# Shaping a minibinder against a GyrI-like protein

The starting design was a 90-residue helical minibinder set against a GyrI-like domain-containing protein from Negativibacillus.

Target sequence: MFSFLRRKPKFTVRVKDYEQDKLVAGMSVTTSKNRLQKDVSSLQKRFQNKRDKLEHLSNPSGTIVVYRQPDDKGYFSYFVGDLVDSCQQDENFEVVTLPAGKYAHISVDFKVPSDLTLAVAKAKYFFFHKWLPDSGYQVIGDIESIELYDRRSNIGLPSMDLIFPVESIQK

Starting design: SRSAEELGTAFTYADTFIQFLKALGEYMKTKDLEKMREKALEHAGDNPLLRKIAELLVEFADKNNDKEAMEVFDEFIDLPEFKELFGELI

Structure prediction before any mutation:
Amino acid sequence: MFSFLRRKPKFTVRVKDYEQDKLVAGMSVTTSKNRLQKDVSSLQKRFQNKRDKLEHLSNPSGTIVVYRQPDDKGYFSYFVGDLVDSCQQDENFEVVTLPAGKYAHISVDFKVPSDLTLAVAKAKYFFFHKWLPDSGYQVIGDIESIELYDRRSNIGLPSMDLIFPVESIQK
Amino acid sequence: SRSAEELGTAFTYADTFIQFLKALGEYMKTKDLEKMREKALEHAGDNPLLRKIAELLVEFADKNNDKEAMEVFDEFIDLPEFKELFGELI
């Protein structure tokens, strides 16, 4: 007997192909799971204090967080920045290149910031353990995940995109 | 909208809950409850609220072991007992 209660995937994964590199100007810290809350909070404050010095902001704008893969001791780079059109930036900023290629996107909607923890956990679990194994794609490179925050967050409908660099599996 | 402290708090525990989901997913395949408990408590570490959440998840999984992991997790996070513990955590 079929259930008439429709069970839709809670997440839709879309693979986008970017023909050009994207530049992000911001700041980073080396951190770990145990230090993440404190290090992120400190880094975000430093970035916000100097954010007005960013030049050549992209249009449309976006704030990017990059998590790099942890080393064998569990340390990884956390980067926060804004999309820019030029590497000509104040000396306090690091410029990161997100290379051209394929990226898998999951939109994460949430009503309040406290929902974000569980929403991110579910979305990442879905991507790595439910979608990716049968997708025909594999993750690549030293970026573990990317977060994109756009202007929709500012109009009372908070959203964030989780983004993962991927490549097609041939065969 | 976001602030530095909200972003830091929101993502502090996300990896732990990913690991809880992984432990749950493995349990649904293997039915090894002792291994699920071991993995969940490992990732909860010394945080008393996370340890209580881990133990509650293990008990809930045992009683719901014929369902998909994501379905069980969605029902788990709707439990009043979970919401109370999670509200204290964040």

The binder's first helix ran past the target's Gln44 and Tyr149, then along the target helix bearing Leu116, Val120 and Tyr125. Its fourth and fifth helices gathered around the target's Leu118 and Lys122. All structures here were computed, and every effect on binding is a prediction, not a measurement.

1. The first design paired R2K with D74V. Arg2, in the binder's opening loop, had no steady partner, while Asp74, in helix 4, formed a salt bridge with the target's Lys122. The pair was expected to weaken binding. Lys2 stayed unengaged and Val74 rested against the target's Pro9, so the lost salt bridge was the likelier cause.

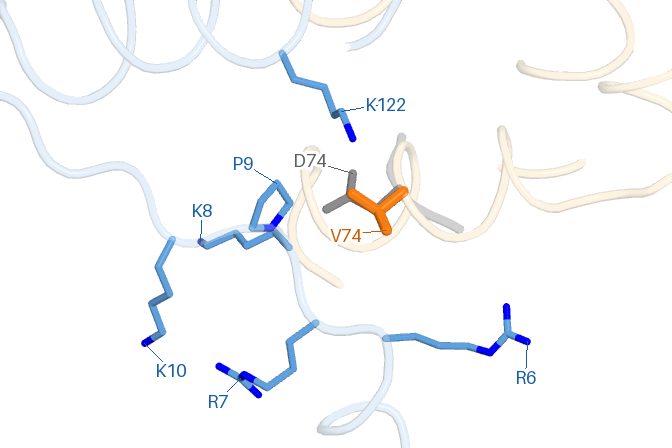
D74V near the target's Pro9 and Lys122, with the old side chain gray, the new one orange and target residues blue. Throughout, dashed lines are the polar contacts of just the one model drawn; the text goes by what most predictions agree on, which may be fewer bonds.

2. R2F changed the same free arginine, and F11I replaced a helix 1 ring that touched the target's Leu116, Val120, Glu147, Tyr149 and Met160. Following these mutations, predicted binding was enhanced, and both were carried forward. Phe2 lay along target residues Phe110 to Pro113, and Ile11 met the target's Tyr67. A hydrophobic anchor for the loop or an easier fit at position 11 could explain the gain.

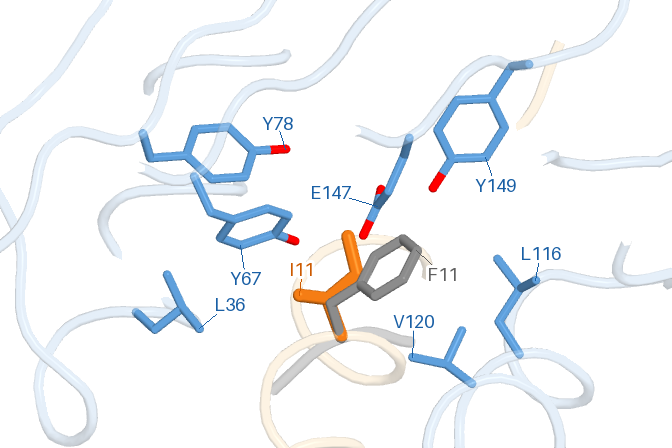
F11I among the target's Tyr67, Leu116, Glu147 and Tyr149.

3. D78E lengthened a helix 4 acid that only grazed the target's Lys8. The computed call: no difference, so Asp78 stayed. Glu78 found no lasting partner, suggesting that this position contributed little.

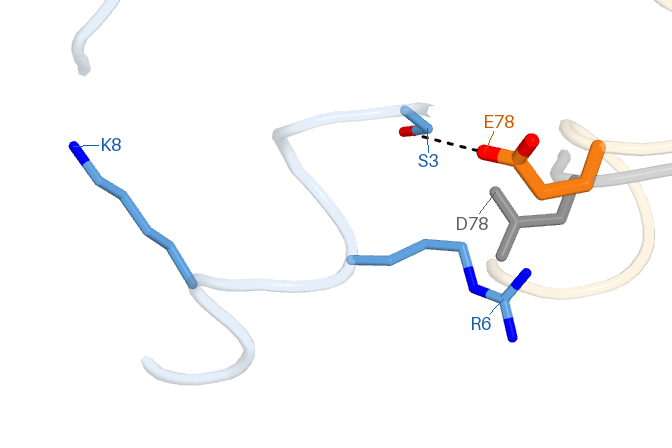
D78E near the target's Arg6 and Lys8.

4. I11L and F17E both altered helix 1, where Ile11 touched the target's Tyr67 and Phe17 covered its Thr117 and Leu118. The binder bearing them was predicted to stick far worse than the best design so far. Leu11 met the target's Leu116 and Glu147, while Glu17 remained against its Leu118. Pressing a charge onto that greasy surface was probably costly, though I11L may have contributed.

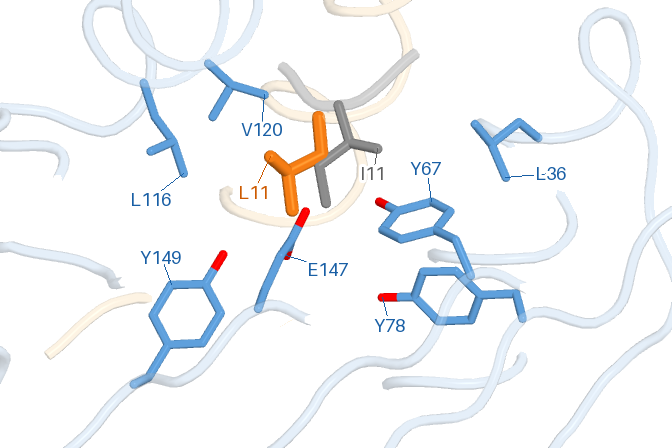
I11L beside the target's Tyr67, Leu116 and Glu147.

5. T12S trimmed a helix 1 threonine that touched the target's Gln37 and hydrogen-bonded to its backbone. It was expected to leave binding as it was, and was not kept. Ser12 lay against the target's Leu36 and Gln37, perhaps making up for the missing hydrogen bond.

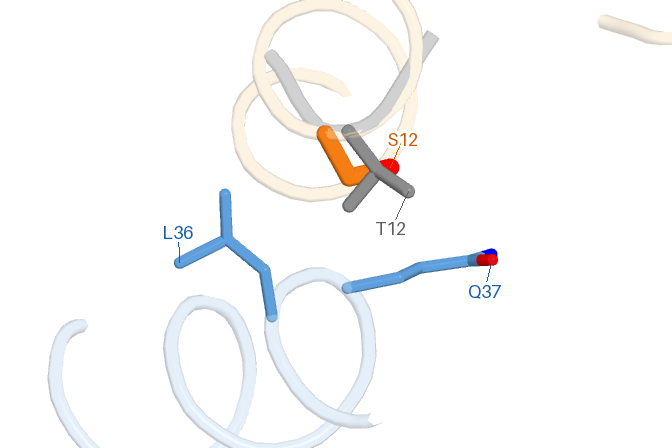
T12S beside the target's Leu36 and Gln37.

6. G8D and I11K put charges into helix 1, where Gly8 brushed the target's Gln37 and Val40 and Ile11 met its Tyr67. Following the pair, modeled binding was unaltered, and neither was retained. Asp8 hydrogen-bonded to the target's Tyr78, while Lys11 formed a salt bridge with its Glu147 and a hydrogen bond with its Tyr149. These bonds may only have repaid the cost of pulling charges out of water.

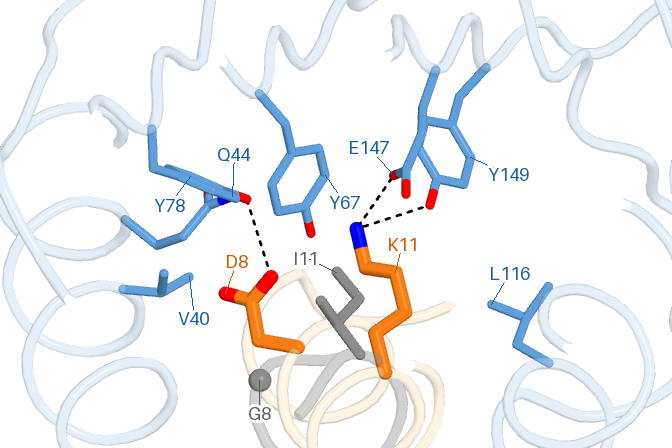
I11K and G8D among the target's Val40, Tyr78, Glu147 and Tyr149.

7. E5Q removed a charge early in helix 1, where Glu5 skimmed the target's Ser41. The prediction: no difference, so Glu5 remained. Gln5 made the same faint contact, suggesting that the charge mattered little in this arrangement.

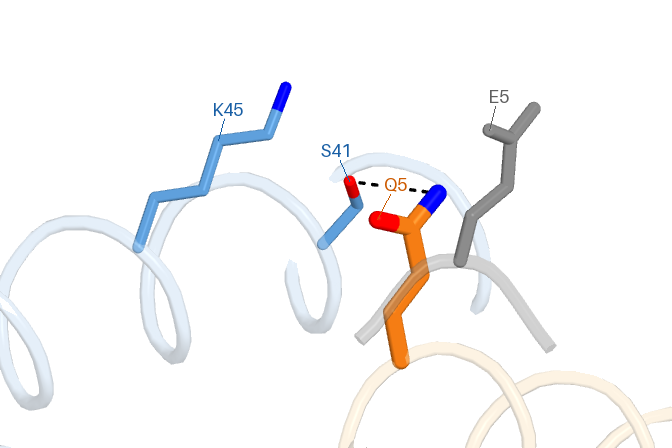
E5Q near the target's Ser41 and Lys45.

8. G8S enlarged the glycine near the target's Gln37 and Val40, and F17A removed the ring covering its Thr117 and Leu118. This binder was predicted to hold less well than the best design so far. Ser8 reached the target's Gln44, but Ala17 merely brushed its Ala121. As in design 4, losing Phe17's hydrophobic cover was a likely cause, although neither design isolated it.

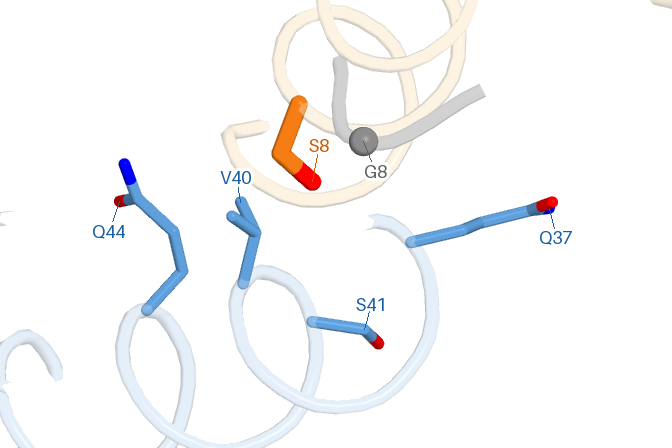
G8S near the target's Gln37, Val40 and Gln44.

9. K22G removed a helix 1 side chain lying on the target's Tyr125 and His129, while D74W replaced the acid paired with its Lys122. Together they were expected to weaken binding. Gly22 scarcely reached the target's Tyr125, and Trp74 touched its Arg7, Pro9 and Lys122 without a salt bridge. Bulk probably could not substitute for charge, and glycine may also have loosened the helix.

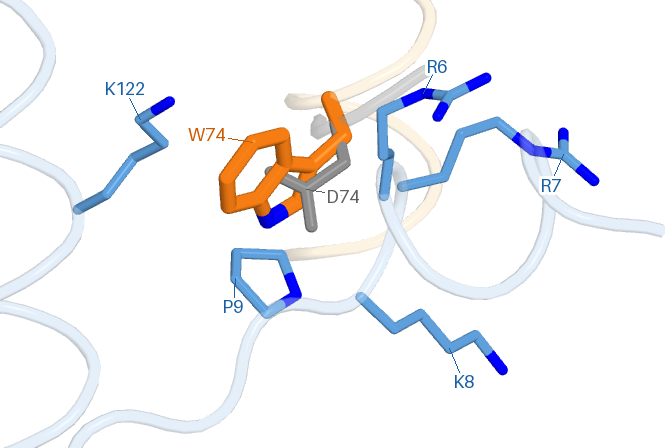
D74W beside the target's Arg7, Pro9 and Lys122.

10. K22M changed that same lysine, and A69L enlarged a helix 4 alanine at the edge of the target's Tyr125. Following both, predicted binding was unchanged, and they were set aside. Met22 preserved the contacts with the target's Tyr125 and His129, so a long side chain seemed sufficient. Leu69 settled on that tyrosine as the binder's Met70 left it, possibly an even trade.

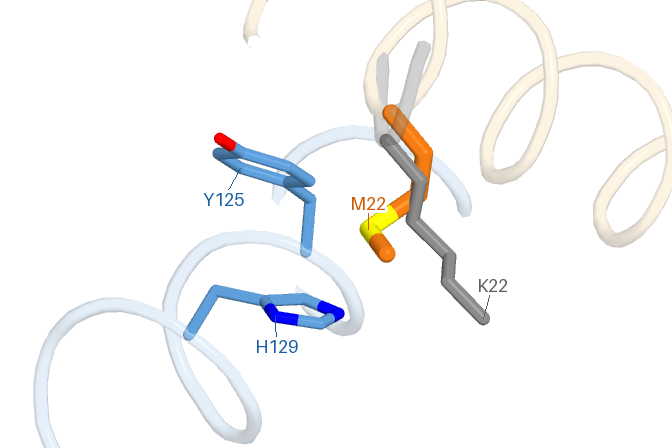
K22M beside the target's Tyr125 and His129.

11. A10I enlarged a helix 1 alanine that touched the target's Pro113 and made a backbone hydrogen bond to its Thr117. The modeled verdict: no difference, leaving Ala10 in place. Ile10 contacted the target's Pro113 and Leu116 but lacked that bond, so gain and loss may have canceled.

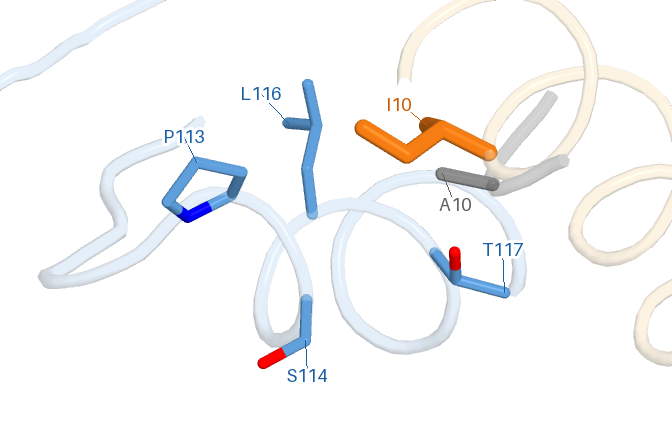
A10I near the target's Pro113, Leu116 and Thr117.

12. L7P replaced a helix 1 leucine resting on the target's Tyr149, and A69G shortened the alanine beside its Tyr125. The binder bearing both was predicted to stick better than the best design so far, and took its place. Pro7 nestled among the target's Pro113, Leu116 and Tyr149, while Gly69 had no steady contact. Phe2 moved onto the target's Tyr149 and made a backbone hydrogen bond to its Arg51. Proline's rigidity may have organized the neighboring loop, though it was never tested alone.

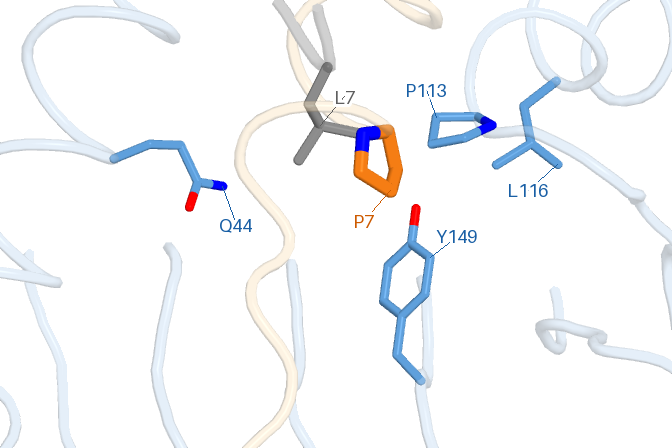
L7P among the target's Pro113, Leu116 and Tyr149.

13. F2R came with A10S. Phe2 lay on the target's Tyr149, with backbone hydrogen bonds to its Arg51 and Thr63, and Ala10's backbone bonded to its Thr117. The mutations were expected to weaken binding. The binder shifted, leaving Ser10 on the target's Leu116 and Arg2 just grazing its Arg151 and Asn154. Ala4 and Glu5 lost their backbone bonds to the target's Gln44, suggesting that the ring had pinned this stretch down.

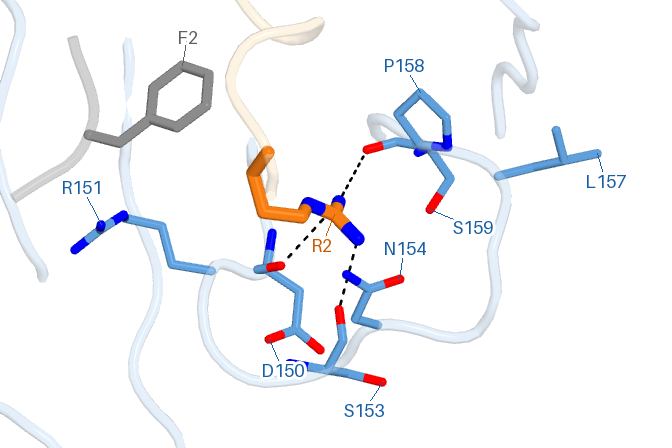
F2R near the target's Arg151 and Asn154, with the old binder overlaid on the new pose.

14. F2L replaced that same ring, and T12W enlarged a threonine tucked against the target's Leu36, Gln37 and Val40. Following these changes, computed binding was reduced. The binder again shifted and lost its backbone bonds to the target's Gln44. Leu2 hardly reached the target's Pro113, and Trp12 kept only its Leu36 and Gln37. Leucine may have been a poor anchor, or tryptophan too bulky.

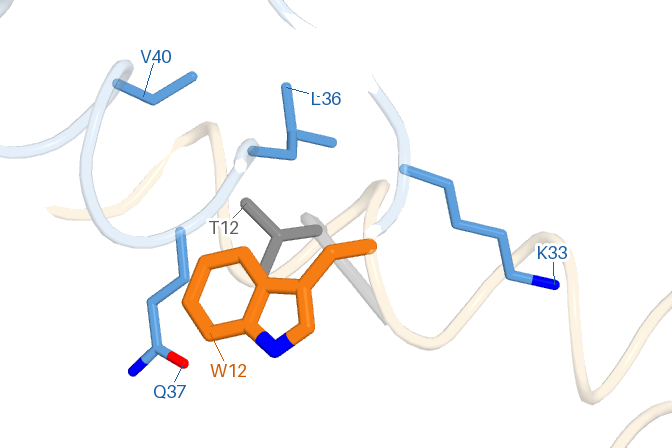
T12W beside the target's Leu36, Gln37 and Val40.

15. E5H changed a glutamate that now lay against the target's Gln44 and Lys45, its backbone hydrogen-bonded to the former. The predicted call: worse. His5 had no steady partner, and Phe2 lost its bond to the target's Arg51. Glutamine had been tolerated earlier, so either histidine's shape fitted poorly or the position mattered more once it was engaged.

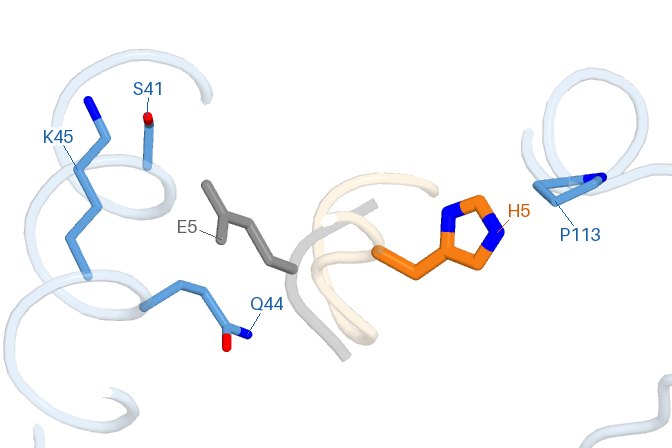
E5H near the target's Gln44 and Lys45.

16. I18Y replaced a helix 1 isoleucine touching the target's Ala121 and Lys124. This binder was predicted to stick better than the best design so far, and the mutation was kept. Tyr18 retained those contacts, reached the target's Tyr125 and His129, and hydrogen-bonded to the histidine. A longer, aromatic side chain with a polar tip probably suited this partly polar surface.

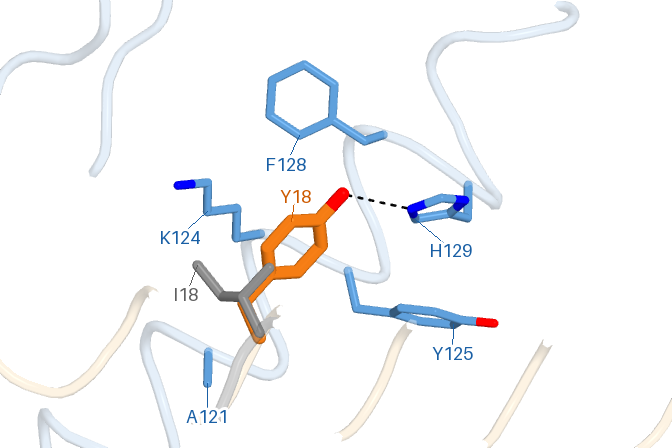
I18Y among the target's Ala121, Lys124, Tyr125 and His129.

Design 16 was the best overall. It carried R2F, L7P, F11I, I18Y and A69G, and was predicted to bind far better than the start, with a confidently modeled interface.

Final design: SFSAEEPGTAITYADTFYQFLKALGEYMKTKDLEKMREKALEHAGDNPLLRKIAELLVEFADKNNDKEGMEVFDEFIDLPEFKELFGELI

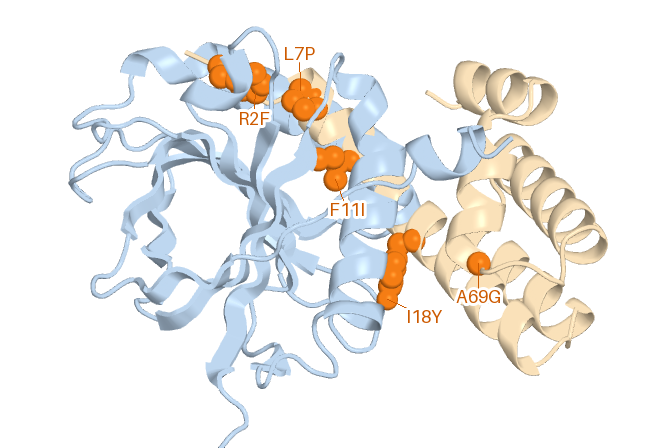
The final complex, with the target pale blue, the binder pale orange and side chains that differ from the start as orange spheres.

For this target, the predictions favored a first helix held at both ends. At one end, the binder's aromatic Phe2 and compact Pro7 met the target's Tyr149, with Glu5 against its Gln44 and Lys45. At the other, Tyr18 supplied a ring and a hydrogen bond to the target's His129, the only gain traced to a single mutation. Between them, medium-sized Ile11 and Thr12 fitted, though some alternatives were tolerated. Hydrophobic Phe17 covered the target's Leu118, and acidic Asp74 reached from helix 4 to its Lys122.

The predictions argued against histidine at binder position 5. Less certainly, because the mutations came in pairs, they also disfavored losing the ring at 2, a bulky residue at 12, a charged or tiny one at 17, glycine at 22 and a hydrophobic replacement for the acid at 74.